# A nanobody at the surface of Leptospira TolC

The starting design is a 112-residue nanobody aimed at outer membrane protein TolC from Leptospira ryugenii, possibly a single domain of it. Every structure and binding effect here is predicted by computation, not measured.

Target: MKIDEALQIMQSSLDSLKESEVIKVSIKVTPELVLLGKGSPFDSLGFVTLMTEMEDRMSRLTGQDIFFNIMEVSNFNIDNPFLSAQAFGEYMISLV

Starting nanobody: EVQLVESGGGLVQAGGSLRLSCVASGIDVQFSLLAWYRQPPGNERDWVATIIRRWTAYADSVKGRFTVSRDNAKNTLYLQMNSLEPEDTATYYCWDFFNDIWGQGTLVTVSS

Predicted starting complex, target first:
Amino acid sequence: MKIDEALQIMQSSLDSLKESEVIKVSIKVTPELVLLGKGSPFDSLGFVTLMTEMEDRMSRLTGQDIFFNIMEVSNFNIDNPFLSAQAFGEYMISLV
Amino acid sequence: EVQLVESGGGLVQAGGSLRLSCVASGIDVQFSLLAWYRQPPGNERDWVATIIRRWTAYADSVKGRFTVSRDNAKNTLYLQMNSLEPEDTATYYCWDFFNDIWGQGTLVTVSS
């Protein structure tokens, strides 16, 4: 899996969340998009649902049981959480 | 309106246990990033534990002794504190990351 493929899984997941009205606006995935932390467009339901949707899509695409753990993302500090699309995409790549 | 109310603090002997509660309203703890912090007397507020989805994390000083959990039906966050030490004496706060809301705190005093 390459970074562009990981970002496309994120984009497809966000499009689905918009379609189901979990999020209220269309969001374009860029490497700089903040998934969690200062500058994030997501509320708690949006963030949690996004993680679940991406796990499901990755599991279907890879044929593996994919379960994320954000504590395993490089340089993630739960005491001051910040998570970009680029950093999470690199984490997704590491799982396959 | 988001509110967090801590309870369960008190005086306990070293080696003892307490369970703190944080009752939430205006949010759903099932979908929240919630944390426990503590402020020892005369010191800065220190991170203790965090829970989001199925993920938990703990400060090194409390690993193996403290357990964070929640009860979605009661919309309540818990901190189970075992093997308490005098250094655990602090006011304990719960915190909601997405709303940046703190509870009022509950005092835990651990005597030697």
């Amino acid at each position: 899996m390459k970074i562009d493929e990981a970002l496309q899984i994120m984009q497809s997941s966000l499009d689905s969340l918009k379609e189901s009205e979990v999020i209220k606006v269309s969001i374009k995935v860029t490497p700089e998009l903040v998934l969690l932390g200062k500058g994030s467009p997501f509320d708690s339901l949006g963030f949690v649902t996004l993680m679940t949707e991406m796990e499901d899509r990755m599991s279907r695409l890879t044929g593996q049981d994919i379960f994320f753990n954000i504590m395993e993302v490089s340089n993630f500090n739960i005491d001051n959480p910040f998570l970009s699309a680029q950093a999470f995409g690199e984490y997704m790549i590491s799982l396959v | 309106e988001v509110q967090l109310v801590e309870s369960g603090g008190g005086l306990v002997q070293a080696g003892g246990s307490l369970r703190l509660s944080c009752v939430a309203s205006g949010i759903d703890v099932q979908f929240s990033l919630l944390a426990w912090y503590r402020q020892p007397p005369g010191n800065e507020r220190d991170w203790v534990a965090t829970i989001i989805r199925r993920w938990t994390a703990y400060a090194d000083s409390v690993k193996g002794r403290f357990t964070v959990s929640r009860d979605n039906a009661k919309n309540t966050l818990y901190l189970q504190m075992n093997s308490l030490e005098p250094e655990d004496t602090a006011t304990y706060y719960c915190w909601d990351f997405f709303n940046d809301i703190w509870g009022q705190g509950t005092l835990v005093t651990v005597s030697s």

Numbering runs sequentially along each chain, without an antibody scheme. CDR1 and CDR3, two of the binder's recognition loops, sit around target Leu36 and the helix carrying Ser44 to Val48. CDR2 stretches from that helix to target Glu55 and Met71, while framework Tyr37 and Trp47 meet target Asp79 and Ile78.

Each variant is compared with the baseline, the best design so far, and is carried forward only where stated.

## CDR1 and CDR2 at the target's helices

Binder Leu33 touches target Leu36, and binder Ile52 touches target Phe47. True or false: p.Leu33Met/p.Ile52Phe would boost predicted affinity.

Prediction: True, affinity goes up, and this becomes the baseline. Met33 meets target Pro81 instead, while Phe52 spans target Phe47, Val48 and Ile70. The ring plausibly fills this hydrophobic patch better, though either substitution could be responsible.

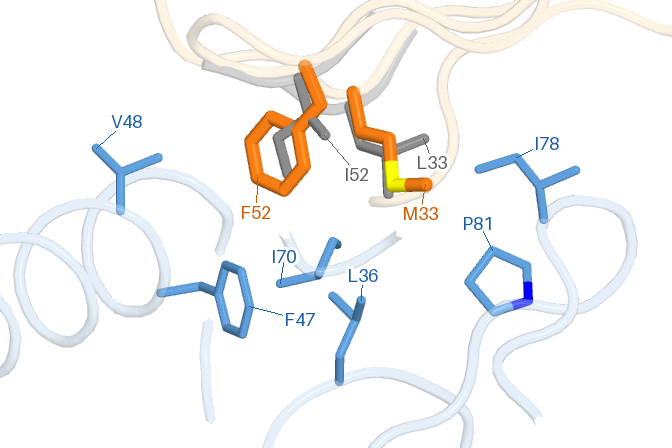
Substitutions p.Leu33Met/p.Ile52Phe, old side chains gray and new ones orange, with target residues including Leu36, Phe47, Ile70 and Pro81 in blue. These views use one predicted model apiece and draw its polar contacts as dashes; the text goes by what most predictions agree on, which may be fewer bonds.

Binder Phe31 rests on target Val48, and its backbone hydrogen-bonds to target Ser44. In your opinion, does p.Phe31Asn push predicted affinity up or down?

Prediction: Down, sharply. The hydrogen bond survives but the Val48 contact disappears, suggesting that a small polar side chain cannot cover this greasy surface.

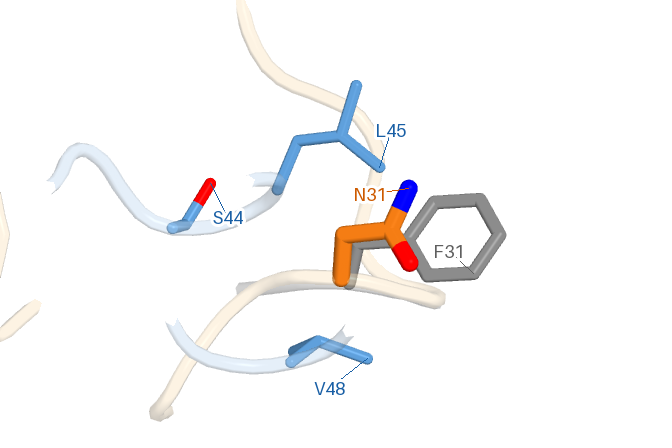
Substitution p.Phe31Asn beside target Ser44, Leu45 and Val48.

Next to Phe31 on target Val48, binder Arg53 also touches target Met51, hydrogen-bonds to Thr52 and forms a salt bridge with Glu55. Does p.Phe31Tyr/p.Arg53Glu cost any predicted binding?

Prediction: No, it gains binding and becomes the baseline. Tyr31 keeps the backbone bond and shifts onto target Leu45, while Glu53 retains only Val48. Binder Thr50 and Trp55 pick up target Met71 and Met51, respectively, but Arg54 and Phe98 shed contacts. This reshuffling does not clearly explain the gain.

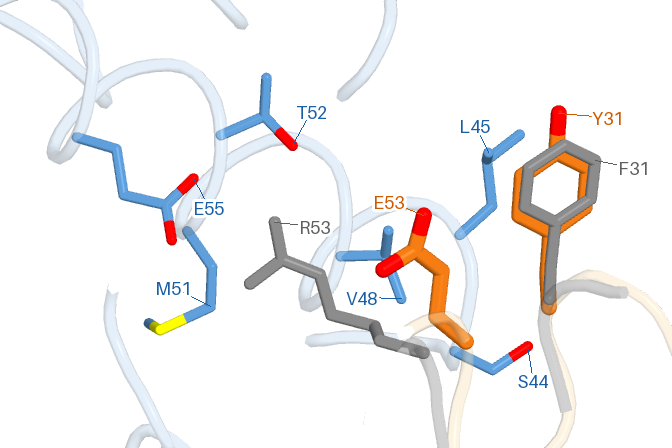
Substitutions p.Phe31Tyr/p.Arg53Glu with target Leu45, Val48, Thr52 and Glu55.

## Hydrophobic contacts of CDR2 and CDR3

Binder Thr50 lies against target Met71 and Ile78, and binder Phe97 against target Leu36 and Pro81. Will p.Thr50Leu/p.Phe97Pro let the modelled binder engage more strongly?

Prediction: No, far less strongly. Leu50 keeps both partners, but Pro97 loses Leu36, and binder Phe98 leaves target Asp43 and Ser44. Proline may distort CDR3, although leucine's share is unknown.

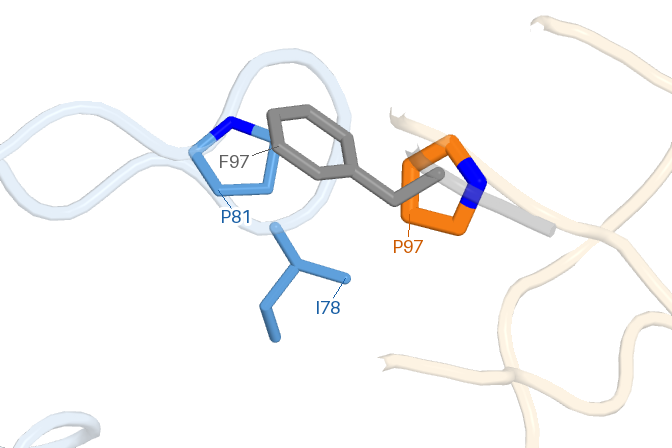
Substitution p.Phe97Pro near target Ile78 and Pro81, with the old binder laid onto the new pose.

Binder Phe52 covers target Phe47, Val48 and Ile70, while Phe97 covers target Leu36 and Pro81. If p.Phe52Trp/p.Phe97Leu were made, would predicted binding suffer?

Prediction: Yes, severely. No reliable binding arrangement emerges. Tryptophan may crowd its patch, or leucine may cover too little.

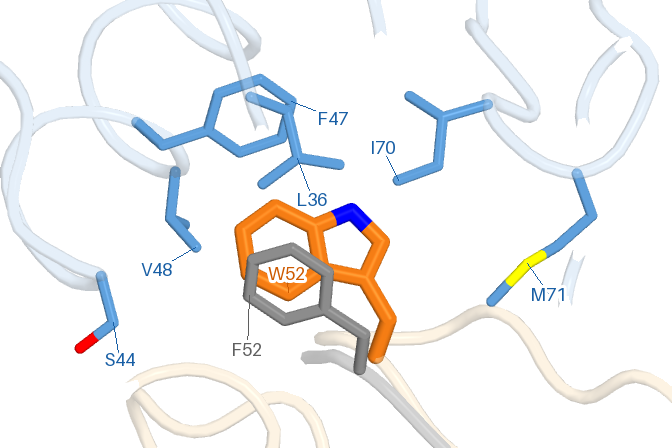
Substitution p.Phe52Trp near target Phe47, Val48 and Ile70, with the variant laid onto the earlier pose.

Binder Thr50 faces target Met71 and Ile78, and Phe97 again faces target Leu36 and Pro81. True or false: p.Thr50Glu/p.Phe97Gly would raise predicted affinity.

Prediction: False; affinity falls steeply, and the binder's placement becomes uncertain. A charge among nonpolar neighbors and the removal of a ring could each be costly.

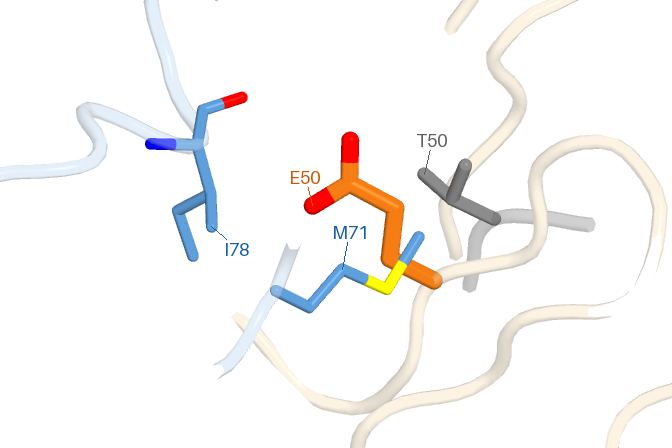
Substitution p.Thr50Glu beside target Met71 and Ile78.

Binder Ala57 touches target Met71. Which way would you expect p.Ala57Leu to move affinity?

Prediction: Down, a long way. Leu57 still touches only Met71, and binder Phe98 loses target Asp43. Extra bulk may nudge the binder out of position, but the contacts change too little to say.

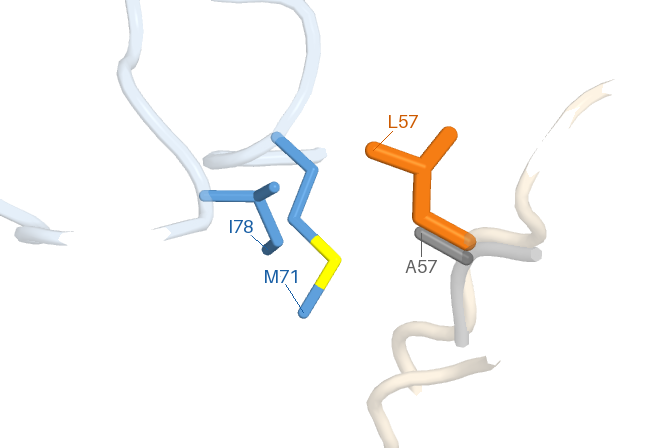
Substitution p.Ala57Leu beside target Met71 and Ile78.

## Around the CDR2 turn

Binder Trp55 touches target Phe47, Met51, Asn69, Ile70 and Met71, and hydrogen-bonds to the Phe68 backbone. Does p.Trp55Phe cost anything in predicted binding?

Prediction: Yes, much is lost. Phe55 touches only target Phe68 and Asn69, and its ring cannot donate the hydrogen bond. Binder Arg54 regains target Phe67 and a bond to the Phe68 backbone, and Phe98 regains target Phe47, apparently without compensating.

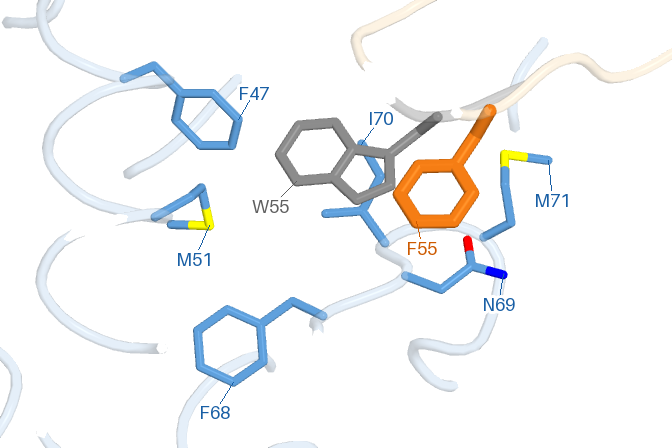
Substitution p.Trp55Phe with target Phe47, Met51 and Phe68 to Met71.

Binder Glu53 touches target Val48, and binder Arg54 pairs with target Glu55. Will p.Glu53Leu/p.Arg54Tyr strengthen predicted engagement?

Prediction: No, it weakens greatly, leaving no dependable pose. Tyrosine cannot supply the salt bridge, a likely cause, though leucine may contribute.

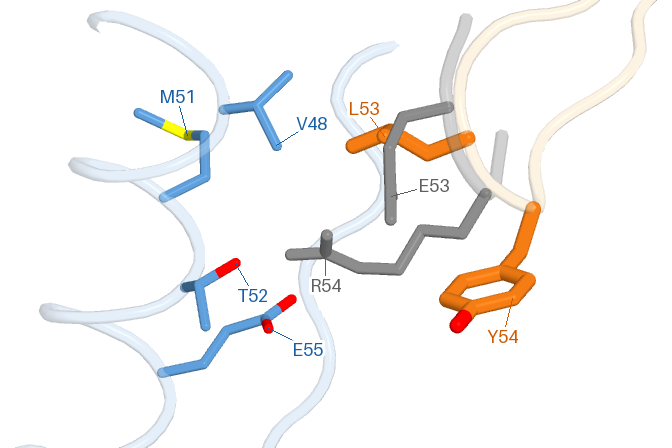
Substitutions p.Glu53Leu/p.Arg54Tyr with target Val48, Met51, Thr52 and Glu55.

Binder Thr50 contacts target Met71 and Ile78, while Arg54 bridges to target Glu55. Would predicted binding suffer with p.Thr50Val/p.Arg54Ile?

Prediction: Yes, badly, and the complex cannot be modelled with confidence. Valine resembles threonine in shape, so the missing positive charge is the likelier, though unproven, cause.

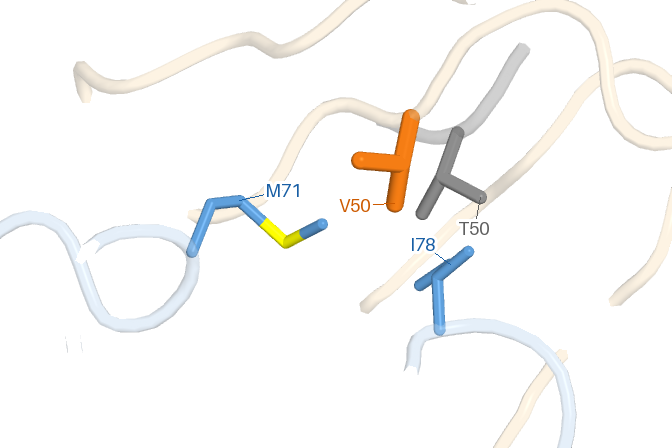
Substitution p.Thr50Val beside target Met71 and Ile78.

Binder Phe52 sits on target Phe47, Val48 and Ile70, and Phe97 on target Leu36 and Pro81. True or false: p.Phe52Trp/p.Phe97Ile would improve predicted affinity.

Prediction: False; affinity drops heavily, with no convincing pose. Both Trp52 variants also remove the Phe97 ring, so the two effects remain entangled.

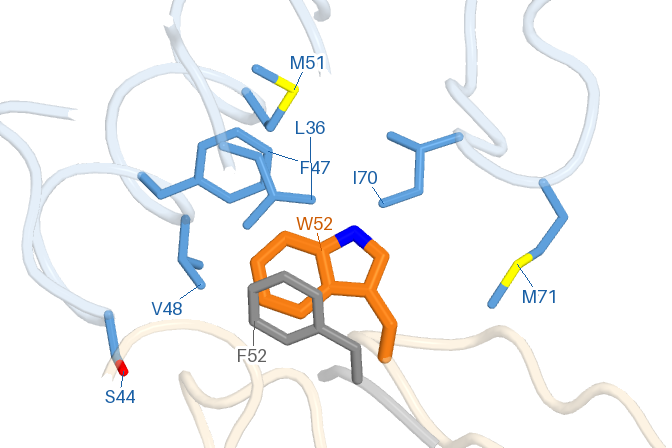
Substitution p.Phe52Trp among target Phe47, Val48, Met51 and Ile70.

Binder Trp55 spans target Phe47, Met51 and Phe68 to Met71, while binder Phe98 touches target Leu36, Asp43 and Ser44. What is your view: does p.Trp55Phe/p.Phe98Leu send predicted affinity up or down?

Prediction: Far down, without a trustworthy pose. Phe55 is already damaging alone, so this says little about Leu98.

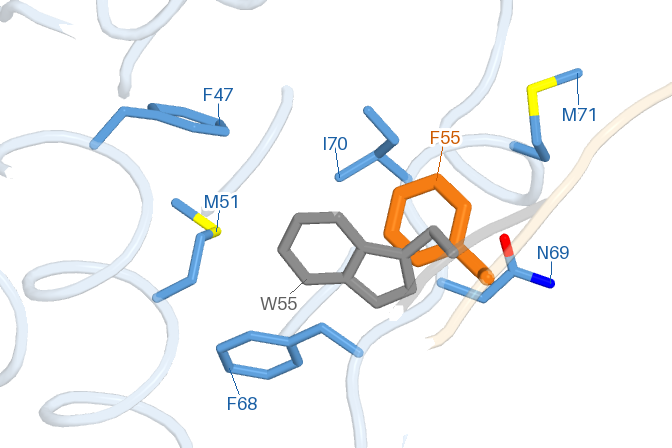
Substitution p.Trp55Phe near target Phe47, Met51, Phe68 and Ile70.

Binder Trp55 provides that same broad contact and the hydrogen bond to target Phe68. Does p.Trp55Asn carry a predicted binding cost?

Prediction: No, it gains binding and becomes the baseline. Asn55 touches only target Asn69; binder Phe98 recovers target Phe47, and Tyr31 loses its bond to target Ser44. These contacts do not explain why asparagine helps where phenylalanine hurts. Asparagine often suits tight turns, so loop shape may matter.

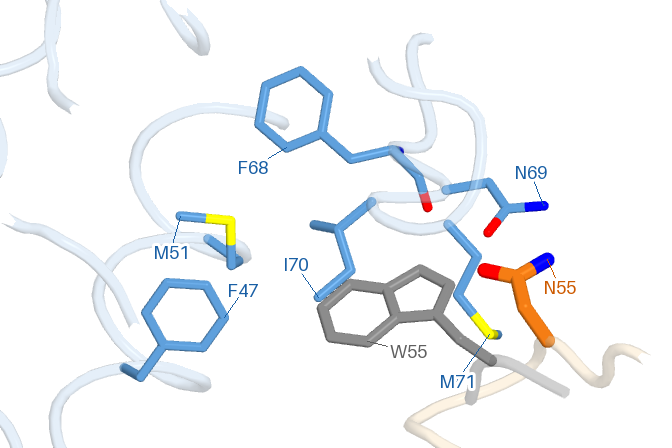
Substitution p.Trp55Asn with target Phe47, Met51 and Phe68 to Met71.

Binder Arg54 now touches target Phe67 as well as pairing with Glu55. Will p.Arg54Leu make the modelled binder hold more strongly?

Prediction: No, less strongly. Leu54 makes no lasting target contact, and binder Ala57 loses target Met71. Leucine probably lacks the reach and charge needed here.

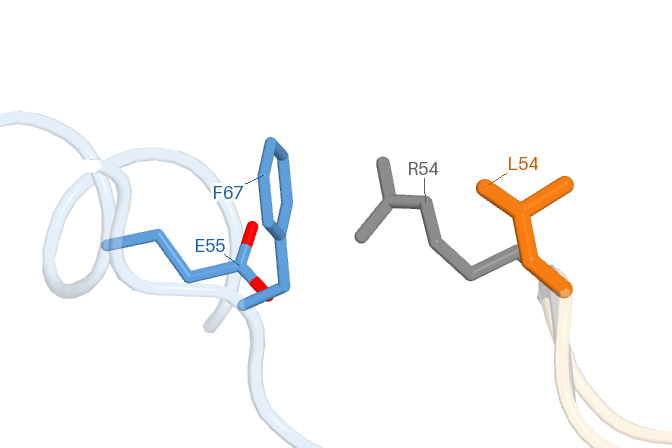
Substitution p.Arg54Leu beside target Glu55 and Phe67.

## The Leu45 helix and the Glu55 edge

Binder Tyr31 now covers target Leu45 and Val48, while Arg54 holds target Glu55 and Phe67. If p.Tyr31Arg/p.Arg54Lys were made, would predicted binding suffer?

Prediction: Yes, greatly. Arg31 keeps only Leu45, and Lys54 finds no steady partner. Charge alone seems insufficient at 54, where arginine's longer, flat-ended side chain may matter.

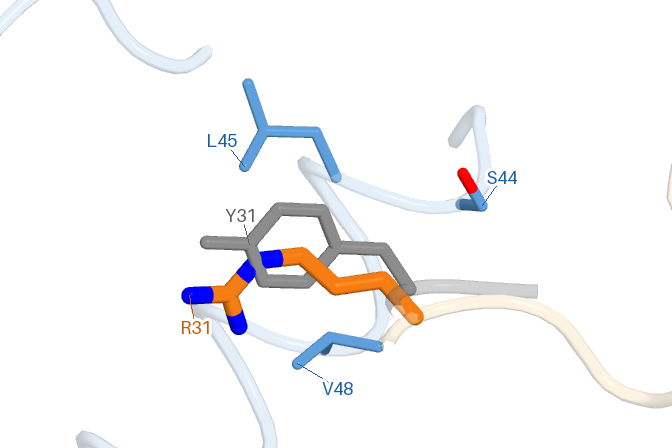
Substitution p.Tyr31Arg beside target Ser44, Leu45 and Val48.

Binder Phe52 meets target Phe47, Val48 and Ile70, and Arg54 meets target Glu55 and Phe67. True or false: p.Phe52Asp/p.Arg54Leu would boost predicted affinity.

Prediction: False; affinity plunges, and no credible pose remains. The loss exceeds that of Leu54 alone, suggesting that the hydrophobic patch tolerates aspartate poorly.

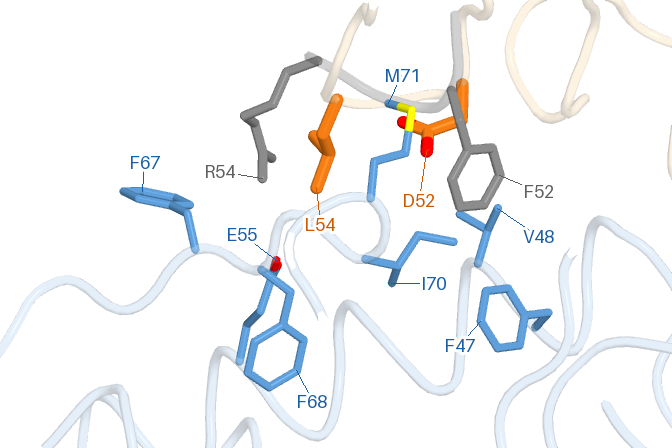
Substitutions p.Phe52Asp/p.Arg54Leu near target Phe47, Glu55, Phe67 and Ile70, with the variant laid onto the earlier pose.

Binder Tyr31 touches target Leu45 and Val48, and Phe98 touches target Leu36, Asp43, Ser44 and Phe47. Would you expect p.Tyr31His/p.Phe98Tyr to push affinity up or down?

Prediction: Steeply down, with the binding arrangement unresolved. Histidine offers less nonpolar surface, and tyrosine's hydroxyl may not fit at 98; neither is tested alone.

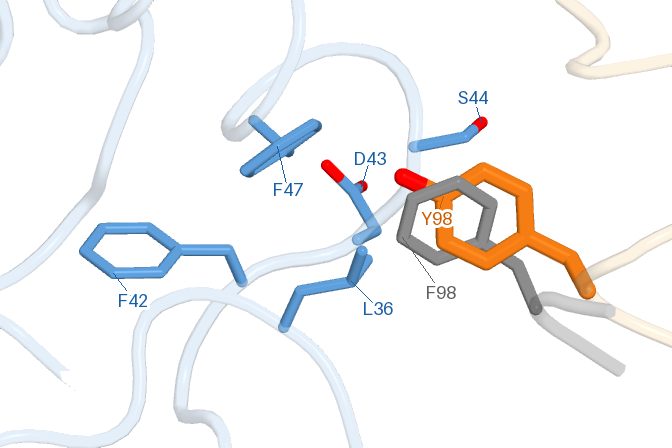
Substitution p.Phe98Tyr with target Leu36, Phe42, Asp43, Ser44 and Phe47.

Binder Tyr31 lies across target Leu45 and Val48. Does p.Tyr31Arg by itself cost predicted binding?

Prediction: Yes, binding is lost. Arg31 retains Leu45 but not Val48, probably covering the helix less well than a ring. The drop is milder than with Lys54 added, implicating that substitution too.

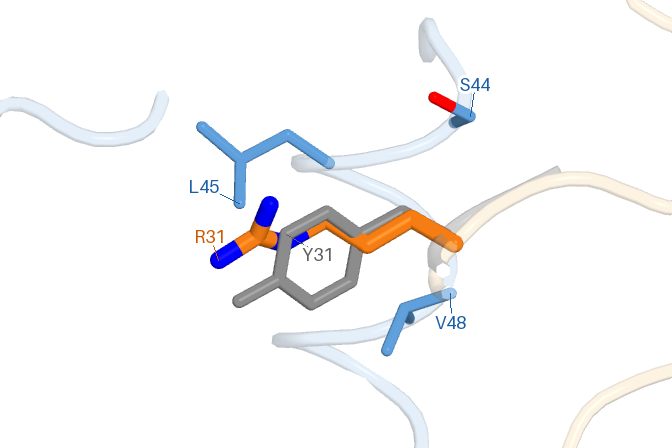
Substitution p.Tyr31Arg alone, with target Ser44, Leu45 and Val48.

## What this target wants

The best design carries p.Phe31Tyr/p.Leu33Met/p.Ile52Phe/p.Arg53Glu/p.Trp55Asn. It has a confidently modelled interface and is predicted to bind far better than the start.

Final nanobody: EVQLVESGGGLVQAGGSLRLSCVASGIDVQYSMLAWYRQPPGNERDWVATIFERNTAYADSVKGRFTVSRDNAKNTLYLQMNSLEPEDTATYYCWDFFNDIWGQGTLVTVSS

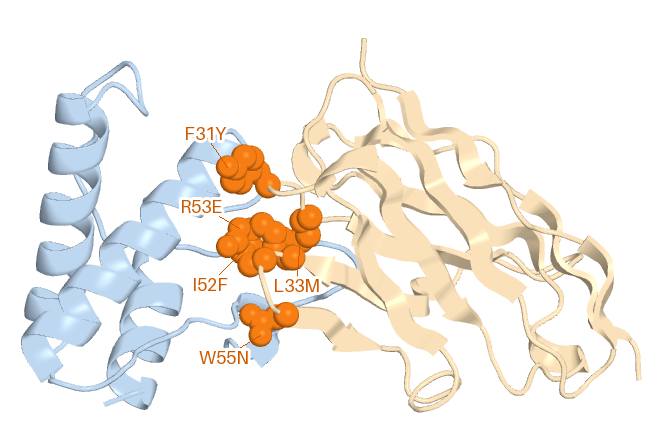
The final complex, target pale blue and binder pale orange, with side chains that differ from the start as orange spheres.

The predictions favor a large aromatic at binder 31, over target Leu45 and Val48, and phenylalanine at 52, over target Phe47, Val48 and Ile70. They also favor keeping binder Phe97 and Phe98 around target Leu36, though both are only ever changed alongside other positions. Binder Met33 joins them there, and the unaltered Tyr37 and Trp47 hold target Asp79 and Ile78.

In CDR2, the predictions favor arginine at 54 for target Glu55, while 53 accepts glutamate. Asparagine is preferred at 55 despite touching less of the target. Small Ala57 and, less certainly, Thr50 suit the surface around target Met71.

The choices to avoid, on these predictions, are asparagine or arginine at 31, aspartate at 52, replacing Arg54, phenylalanine at 55 and leucine at 57.